# A nanobody interface on centromere protein V

An aspartate in a loop of centromere protein V, from Pancrustacea, marks the site examined here, along with a short helix and a hydrophobic patch of strand residues. The binder is a nanobody (VHH) of 113 residues. All structures and binding effects are computed, not measured.

Target: MSAMLKYSGSCHCGAIRYEVLAPRELRVVDCNCSVCTKKQNRHFVVPASNFKLVTGHTELTTYTFGTHQAKHMFCSKCGVQSFYIPRSNPDGMAIMPHCLNSPLPLKMVVEKFDGKNCEDQKSKNGFRDRSKH

Starting binder: DVQLVESGGGLVQPGGSLRLSCAASESIAHYIIMAWYRQGPGEQRELVAVITIFGSTNYADSVKGRFTISRDNAKNMVYLLMSNLRPEDTAVYYCNRGGGKPWGQGTQVTVSS

Predicted structure:
Amino acid sequence: MSAMLKYSGSCHCGAIRYEVLAPRELRVVDCNCSVCTKKQNRHFVVPASNFKLVTGHTELTTYTFGTHQAKHMFCSKCGVQSFYIPRSNPDGMAIMPHCLNSPLPLKMVVEKFDGKNCEDQKSKNGFRDRSKH
Amino acid sequence: DVQLVESGGGLVQPGGSLRLSCAASESIAHYIIMAWYRQGPGEQRELVAVITIFGSTNYADSVKGRFTISRDNAKNMVYLLMSNLRPEDTAVYYCNRGGGKPWGQGTQVTVSS
């Protein structure tokens, strides 16, 4: 098992800054649902307790659609989405690894996730278990 | 480590109401979510409700329309208002910041048939 690291991340303009506890090796999901396709969404999921918003609470804009279960959050100034609350794991955080600043992860492994058929894919991927810890 | 103390459980008849409280030992104002979970006899702990730092919520399908989660960041409190309770709501209820250890002791809710 990989050791846990504390990653620091931000949006582009720096208004949103956060910290994430996650393994040195990140299992990144490439999601194909309609909004994720438009965002080129690659993310990994952590328990919300492993996430800390350092600054920028008032600079976040939230977008929801459909069932309104996923809470997409992005910087109101620069538009960059660094994280969101996924539908499948509402007690977790989906983290965009390309917005992490330091340290760099030792390794990233990319997995495909069929967000169009998410119930079956969630069971196969163990997706929901990633937010429990 | 934040300490979380759940309270407000008890024995109620079907159709009754309870309000659960969760007191945190430190400020919860910066926690992106707070959540309630429950664990019934012989079952795994399951997510019941989530409230974000912005006030938006998610609910398990089995409780949607009957339960309401809220948070009071100034008092470091999280609440679960449960109405129209059913026997299948019988469980130990826990609050948490989303996968954070340690879990509290929980508060027992028993809905008698």

Numbering is sequential along each chain, with no antibody scheme. Initially, binder I33, Y37, L47 and V50 surround that aspartate, target D91. CDR2 lies along target K71, and CDR3 meets target S49. Each trial alters the incumbent, the best design so far.

## CDR2 and the flanking loops

Trial 1 combines F54L in CDR2 with R97Y in CDR3. In the modelled complex, this variant is predicted to bind more favorably than the starting design. The smaller L54 keeps target L60 and trades H57 and M73 for T61. Y97 still rests against target S49 and forms a backbone hydrogen bond with it, while the arginine's bond to the target F51 backbone is lost. Binder H30 also gains contacts with target K52 and L53. Neither change can be credited separately, and both are carried forward.

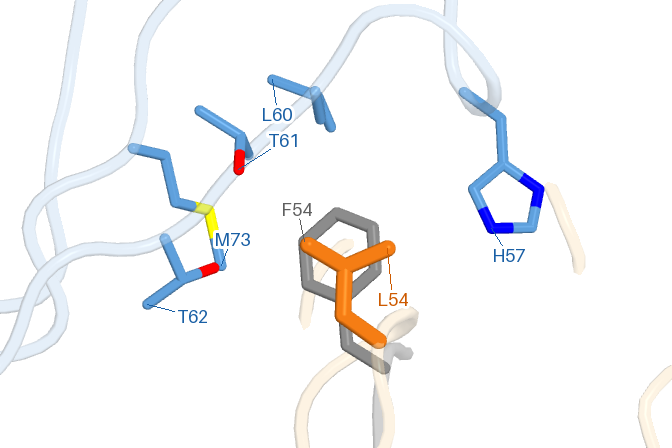
F54L near target H57, L60, T61, T62 and M73, with the old side chain gray, the new one orange and target residues blue. Here and below, any dashes link polar atoms that lie close in one sampled model; the text follows the consensus of the predictions, so the two can differ.

Trial 2 makes I28L and A29T in CDR1 and S56Q in CDR2. This binder should bind more avidly than the incumbent. Position 28 has no steady target contact in either form, but T29 now touches target H57. Q56 keeps the serine's contact with target K71, and its longer side chain reaches T62 with a hydrogen bond. These additions plausibly explain the gain, and all three changes are kept.

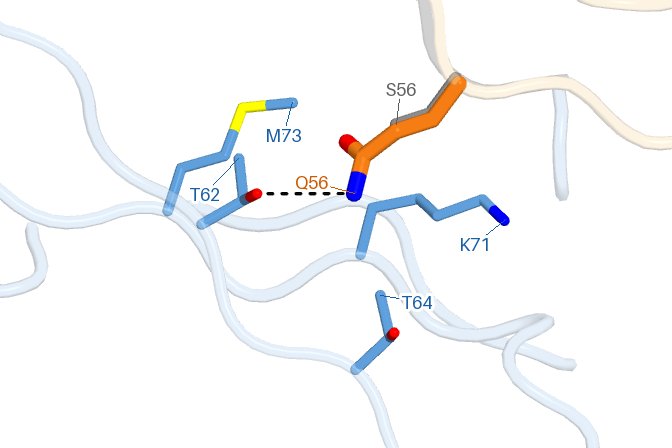
S56Q beside target T62, T64, K71 and M73.

Trial 3 tests Y31L in CDR1 with N58T and Y59S in CDR2. There is reason to expect weaker binding. The tyrosines only graze target K52 and F127, respectively, and their replacements make no steady contact. T58 stays against target P90 but loses the asparagine's hydrogen bond to K71, perhaps because its polar group has less reach. The incumbent stands.

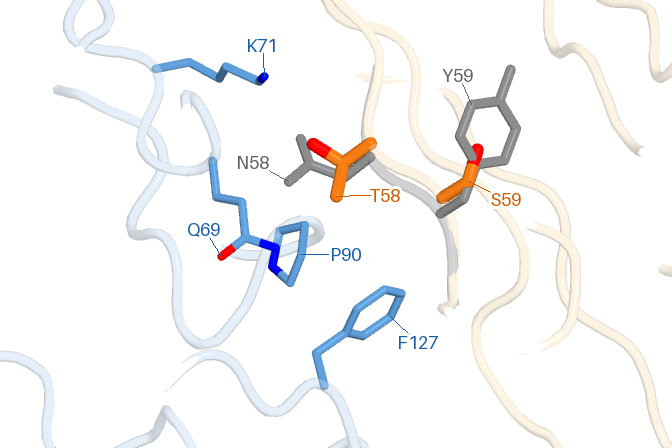
N58T and Y59S with target Q69, K71, P90 and F127.

## Around target D91, K52 and P90

Trial 4 pairs I33R in CDR1 with V50F in CDR2. The variant may well bind far less tightly, and it is dropped. In the incumbent, I33 lies against target A48, I85 and D91, and V50 against P90. The variant cannot be placed reliably on the target, so its contacts are unknown. Arginine might seem a natural partner for D91, but two bulkier side chains may simply overcrowd this surface.

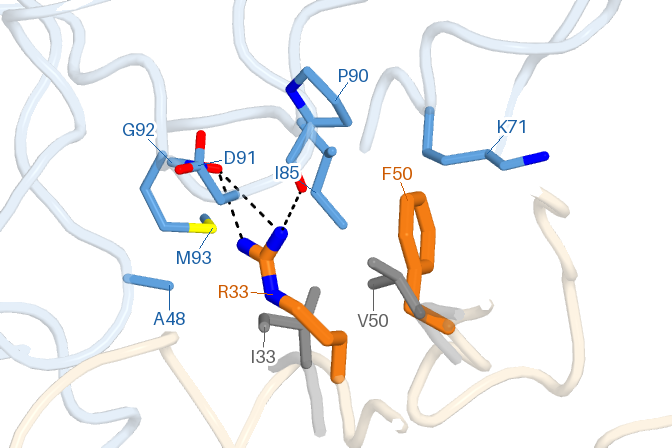
I33R and V50F near target A48, I85, P90 and D91.

Trial 5 introduces H30F in CDR1 and L54Y. The predicted verdict is much worsened binding, and neither is kept. F30 retains the contact with target K52 and the backbone pairing with L53, but lacks the histidine side chain's hydrogen bond to the L53 backbone. Y54 keeps target L60 and leaves T61 and T62 for M73 and a hydrogen bond to the H57 backbone. Either the lost polar contact or the added bulk could be responsible.

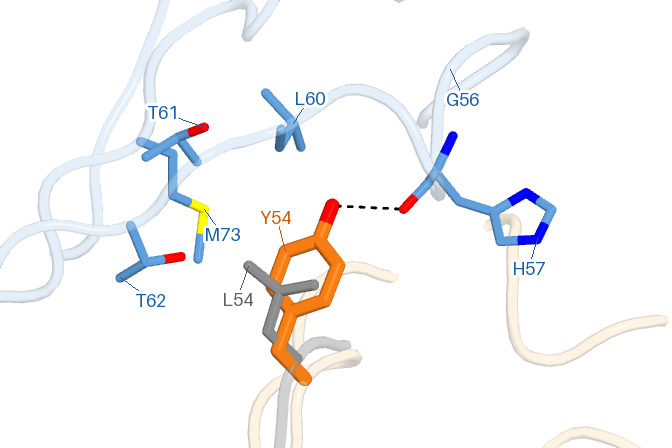
L54Y among target H57, L60, T61, T62 and M73.

Trial 6 combines Y31N with Y97V and G100A in CDR3. The variant is computed to bind about as favorably as the incumbent, which stays. N31 gives up a marginal contact with target K52. V97 still touches target S49 but loses the backbone pairing, while A100 preserves the glycine's backbone hydrogen bond to S49. Neither tyrosine appears essential.

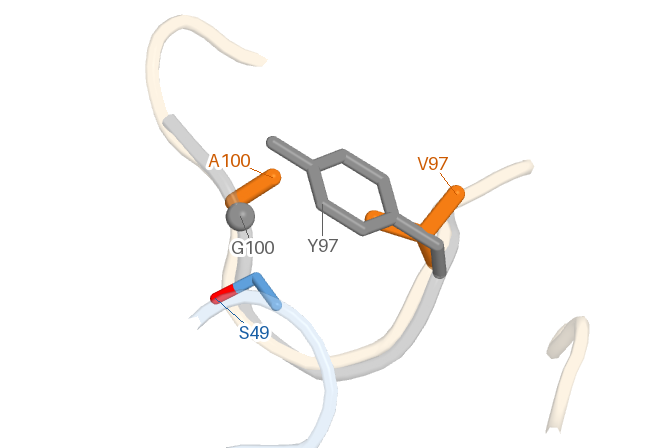
Y97V and G100A beside target S49.

Trial 7 makes N58Y and G100N. This binder should bind less avidly and is set aside. Y58 touches target P90 but does not reproduce the hydrogen bond to K71. N100 keeps its backbone bond to target S49, yet nearby binder G98 loses its hydrogen bonds to A48 and S49. Both losses are plausible causes.

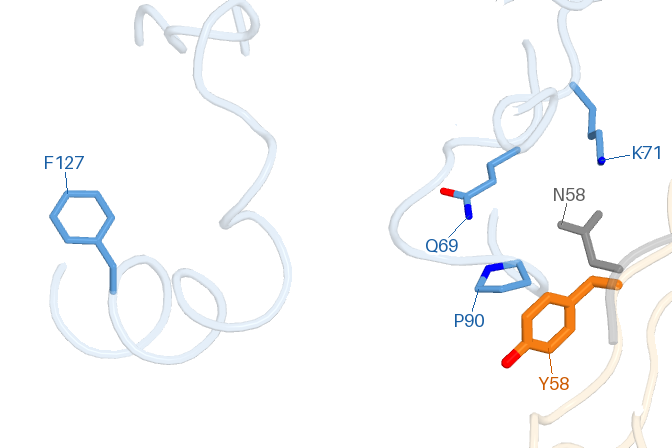
N58Y with target Q69, K71, P90 and F127.

## The hydrophobic patch and the helix

Trial 8 tests I32Y in CDR1. There is reason to expect far weaker binding, so isoleucine stays. I32 nestles among target F51, L53, M73, F83 and M93. Tyrosine loses F83 and adds L60 and I85, while binder T29 loses target H57, and binder H30 loses K52 and its backbone pairing with L53. The large ring probably displaces CDR1, costing more than its new contacts return.

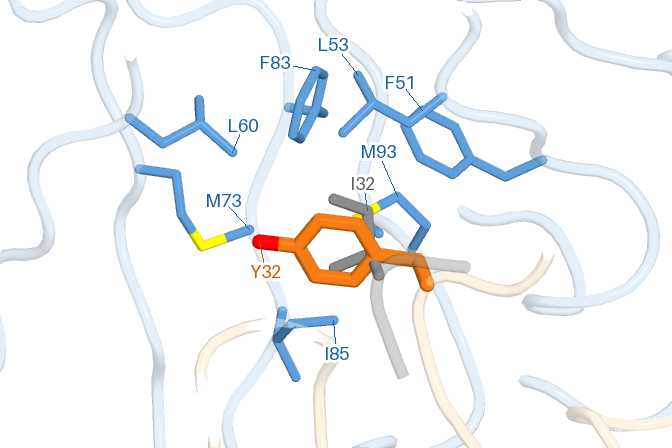
I32Y among target F51, L53, L60, M73, F83, I85 and M93.

Trial 9 makes G98S in CDR3. On its own, this change may well make binding much less tight, and it is discarded. G98 pairs its backbone with target A48 and S49 in the helix. Serine instead touches A48 and D91 and hydrogen-bonds to their backbones, giving up the original pairing. Glycine, having no side chain, likely permits a close approach that these new bonds cannot replace.

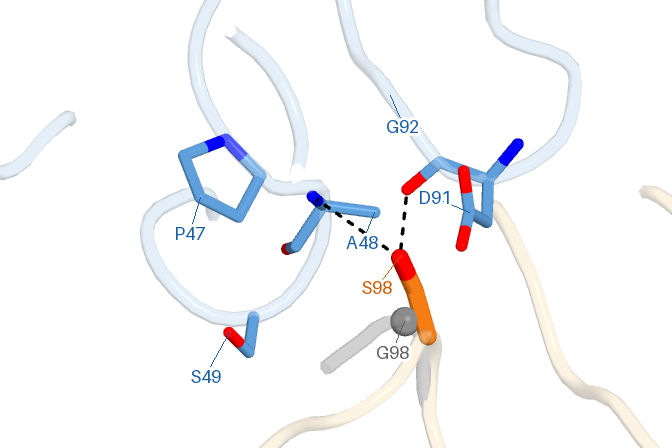
G98S near target A48, S49 and D91.

Trial 10 combines T29D, I32L and Q56N. The computed verdict is worsened binding, leaving the incumbent in place. D29 keeps target H57. L32 remains in the hydrophobic patch but loses target L53, suggesting that branching matters even at equal size. The shorter N56 still hydrogen-bonds to target T62 but lies less closely against it, and binder N58 loses its bond to K71. The cost cannot be assigned to one change.

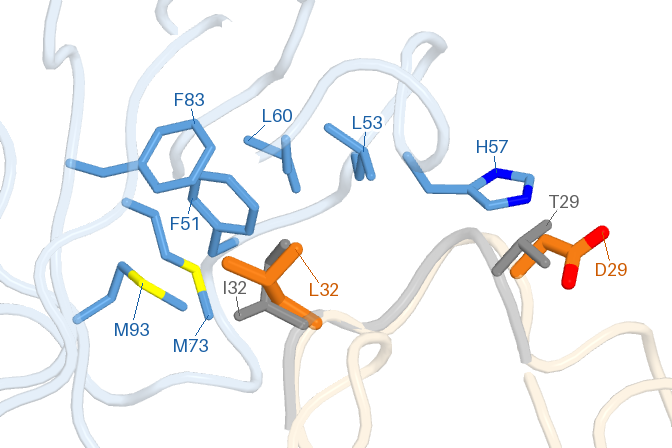
I32L and T29D with target F51, L53, H57, M73, F83 and M93.

## The target strands and CDR3

Trial 11 introduces H30L, L54V and N58Y. In the modelled complex, the variant is predicted to bind less favorably, and it is not retained. Like phenylalanine, L30 keeps target K52 and the backbone pairing with L53 but cannot supply a side-chain hydrogen bond. V54 holds target L60 and T62 but loses T61, and Y58 again lacks the bond to K71. The recurring losses suggest that both polar side chains are useful.

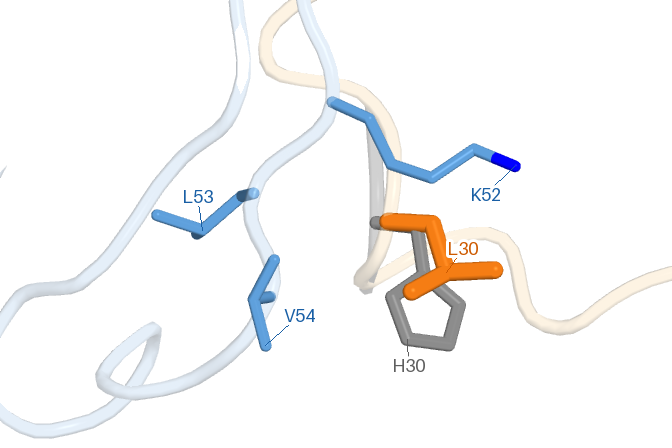
H30L beside target K52, L53 and V54.

Trial 12 tests L54D. This binder should bind more avidly than the incumbent, and replaces it. Leucine's nonpolar contacts with target L60, T61 and T62 give way to a hydrogen bond with T62. A short carboxylate is a good acceptor for a threonine hydroxyl, and here that pairing appears to be worth more than the lost packing.

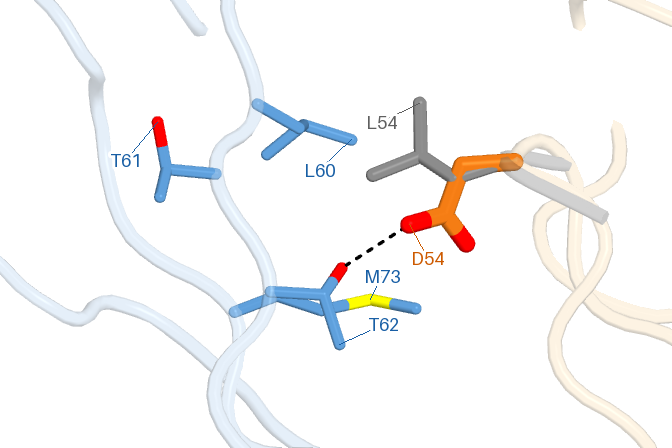
L54D near target L60, T61, T62 and M73.

Trial 13 makes T29S, D54E and G100L. There is reason to expect much weaker binding, and the incumbent stays. S29 keeps target H57. The longer E54 retains the bond to target T62, touches L60 and T61, and adds bonds to the T61 and T62 backbones. L100, however, loses its backbone bond to target S49, and binder L47 and A60 lose target F127. These losses may outweigh the additions, though glutamate itself cannot be cleared.

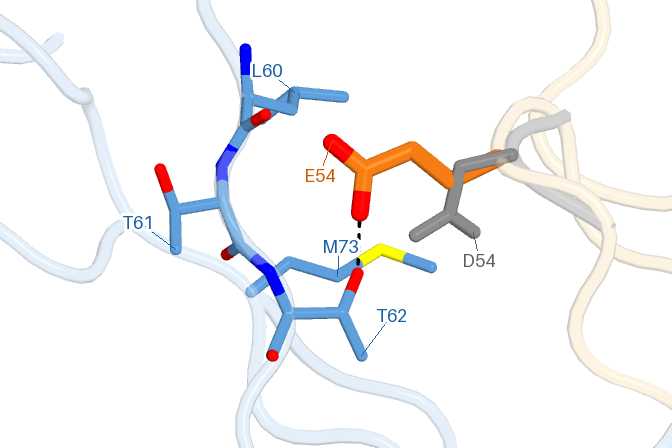
D54E near target L60, T61, T62 and M73.

Trial 14 tests G98A. This single change may well leave the binder far less tightly bound, and it is dropped. Alanine keeps the hydrogen bonds to target S49 and touches A48 and D91, but loses the backbone pairing with A48. Binder Y37 also loses its packing against target D91. As with serine, even a small side chain seems to disturb the fit against the helix.

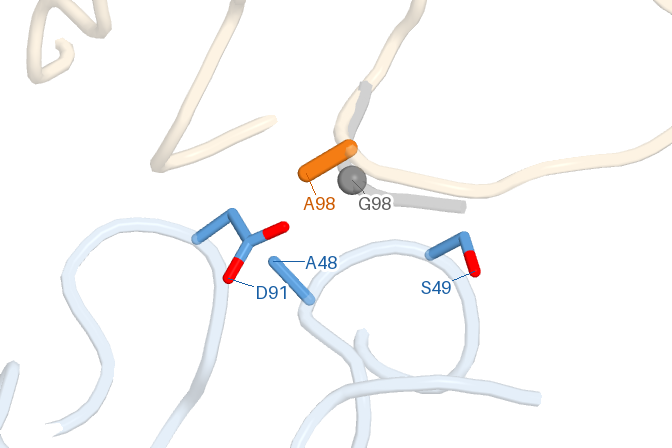
G98A near target A48, S49 and D91.

Trial 15 makes G99Q in CDR3. The predicted verdict is steady binding, so the incumbent remains. G99 only brushes target S49, whereas glutamine reaches D91 and hydrogen-bonds to it. The contacts do not explain why this brings no gain.

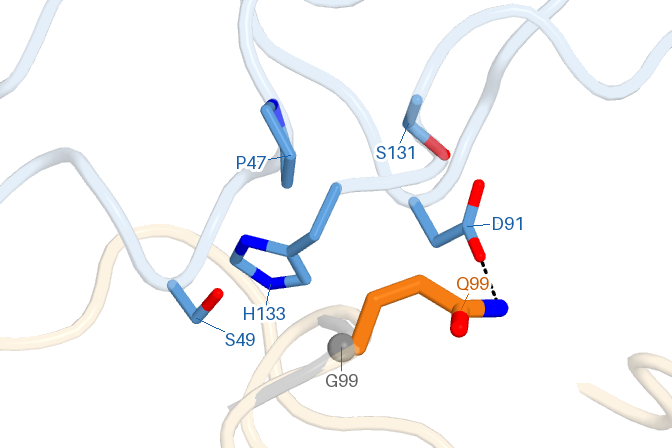
G99Q with target P47, S49 and D91.

## The whole interface

The best design comes from trial 12 and carries I28L, A29T, F54D, S56Q and R97Y. It is predicted to bind far better than the start, with a confidently modelled interface.

Final binder: DVQLVESGGGLVQPGGSLRLSCAASESLTHYIIMAWYRQGPGEQRELVAVITIDGQTNYADSVKGRFTISRDNAKNMVYLLMSNLRPEDTAVYYCNYGGGKPWGQGTQVTVSS

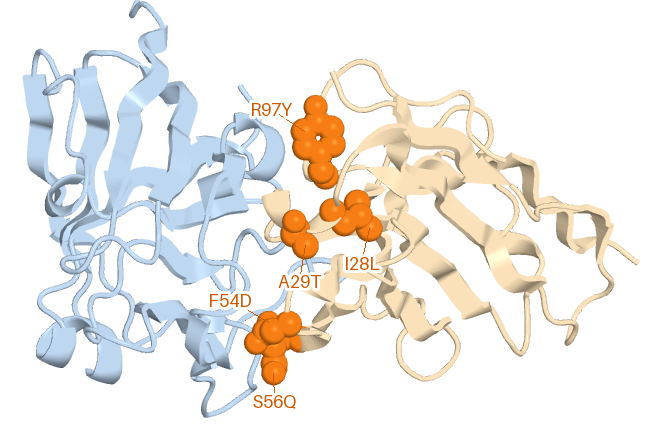
The final complex, with the target pale blue, the binder pale orange and side chains that differ from the start as orange spheres.

The predictions favor a compact aliphatic side chain at binder position 32, preferably isoleucine, against target F51, M73, F83 and M93. They favor glycine at 98, pairing with the A48 and S49 backbone, and aspartate at 54, bonding to target T62. Evidence from combined changes also supports binder H30 for target L53, Q56 for T62 and K71, and N58 for K71, with modest hydrophobic residues at 33 and 50 beside target D91 and P90.

Binder positions 31, 97 and 99 appear more tolerant, and 100 seems to accept alanine. The predictions argue against tyrosine at 32 and any side chain at 98, and less firmly against bulk at 33, 50 and 100. On this target, added contacts appear to help little if they disturb the backbone pairing of CDR1 or CDR3.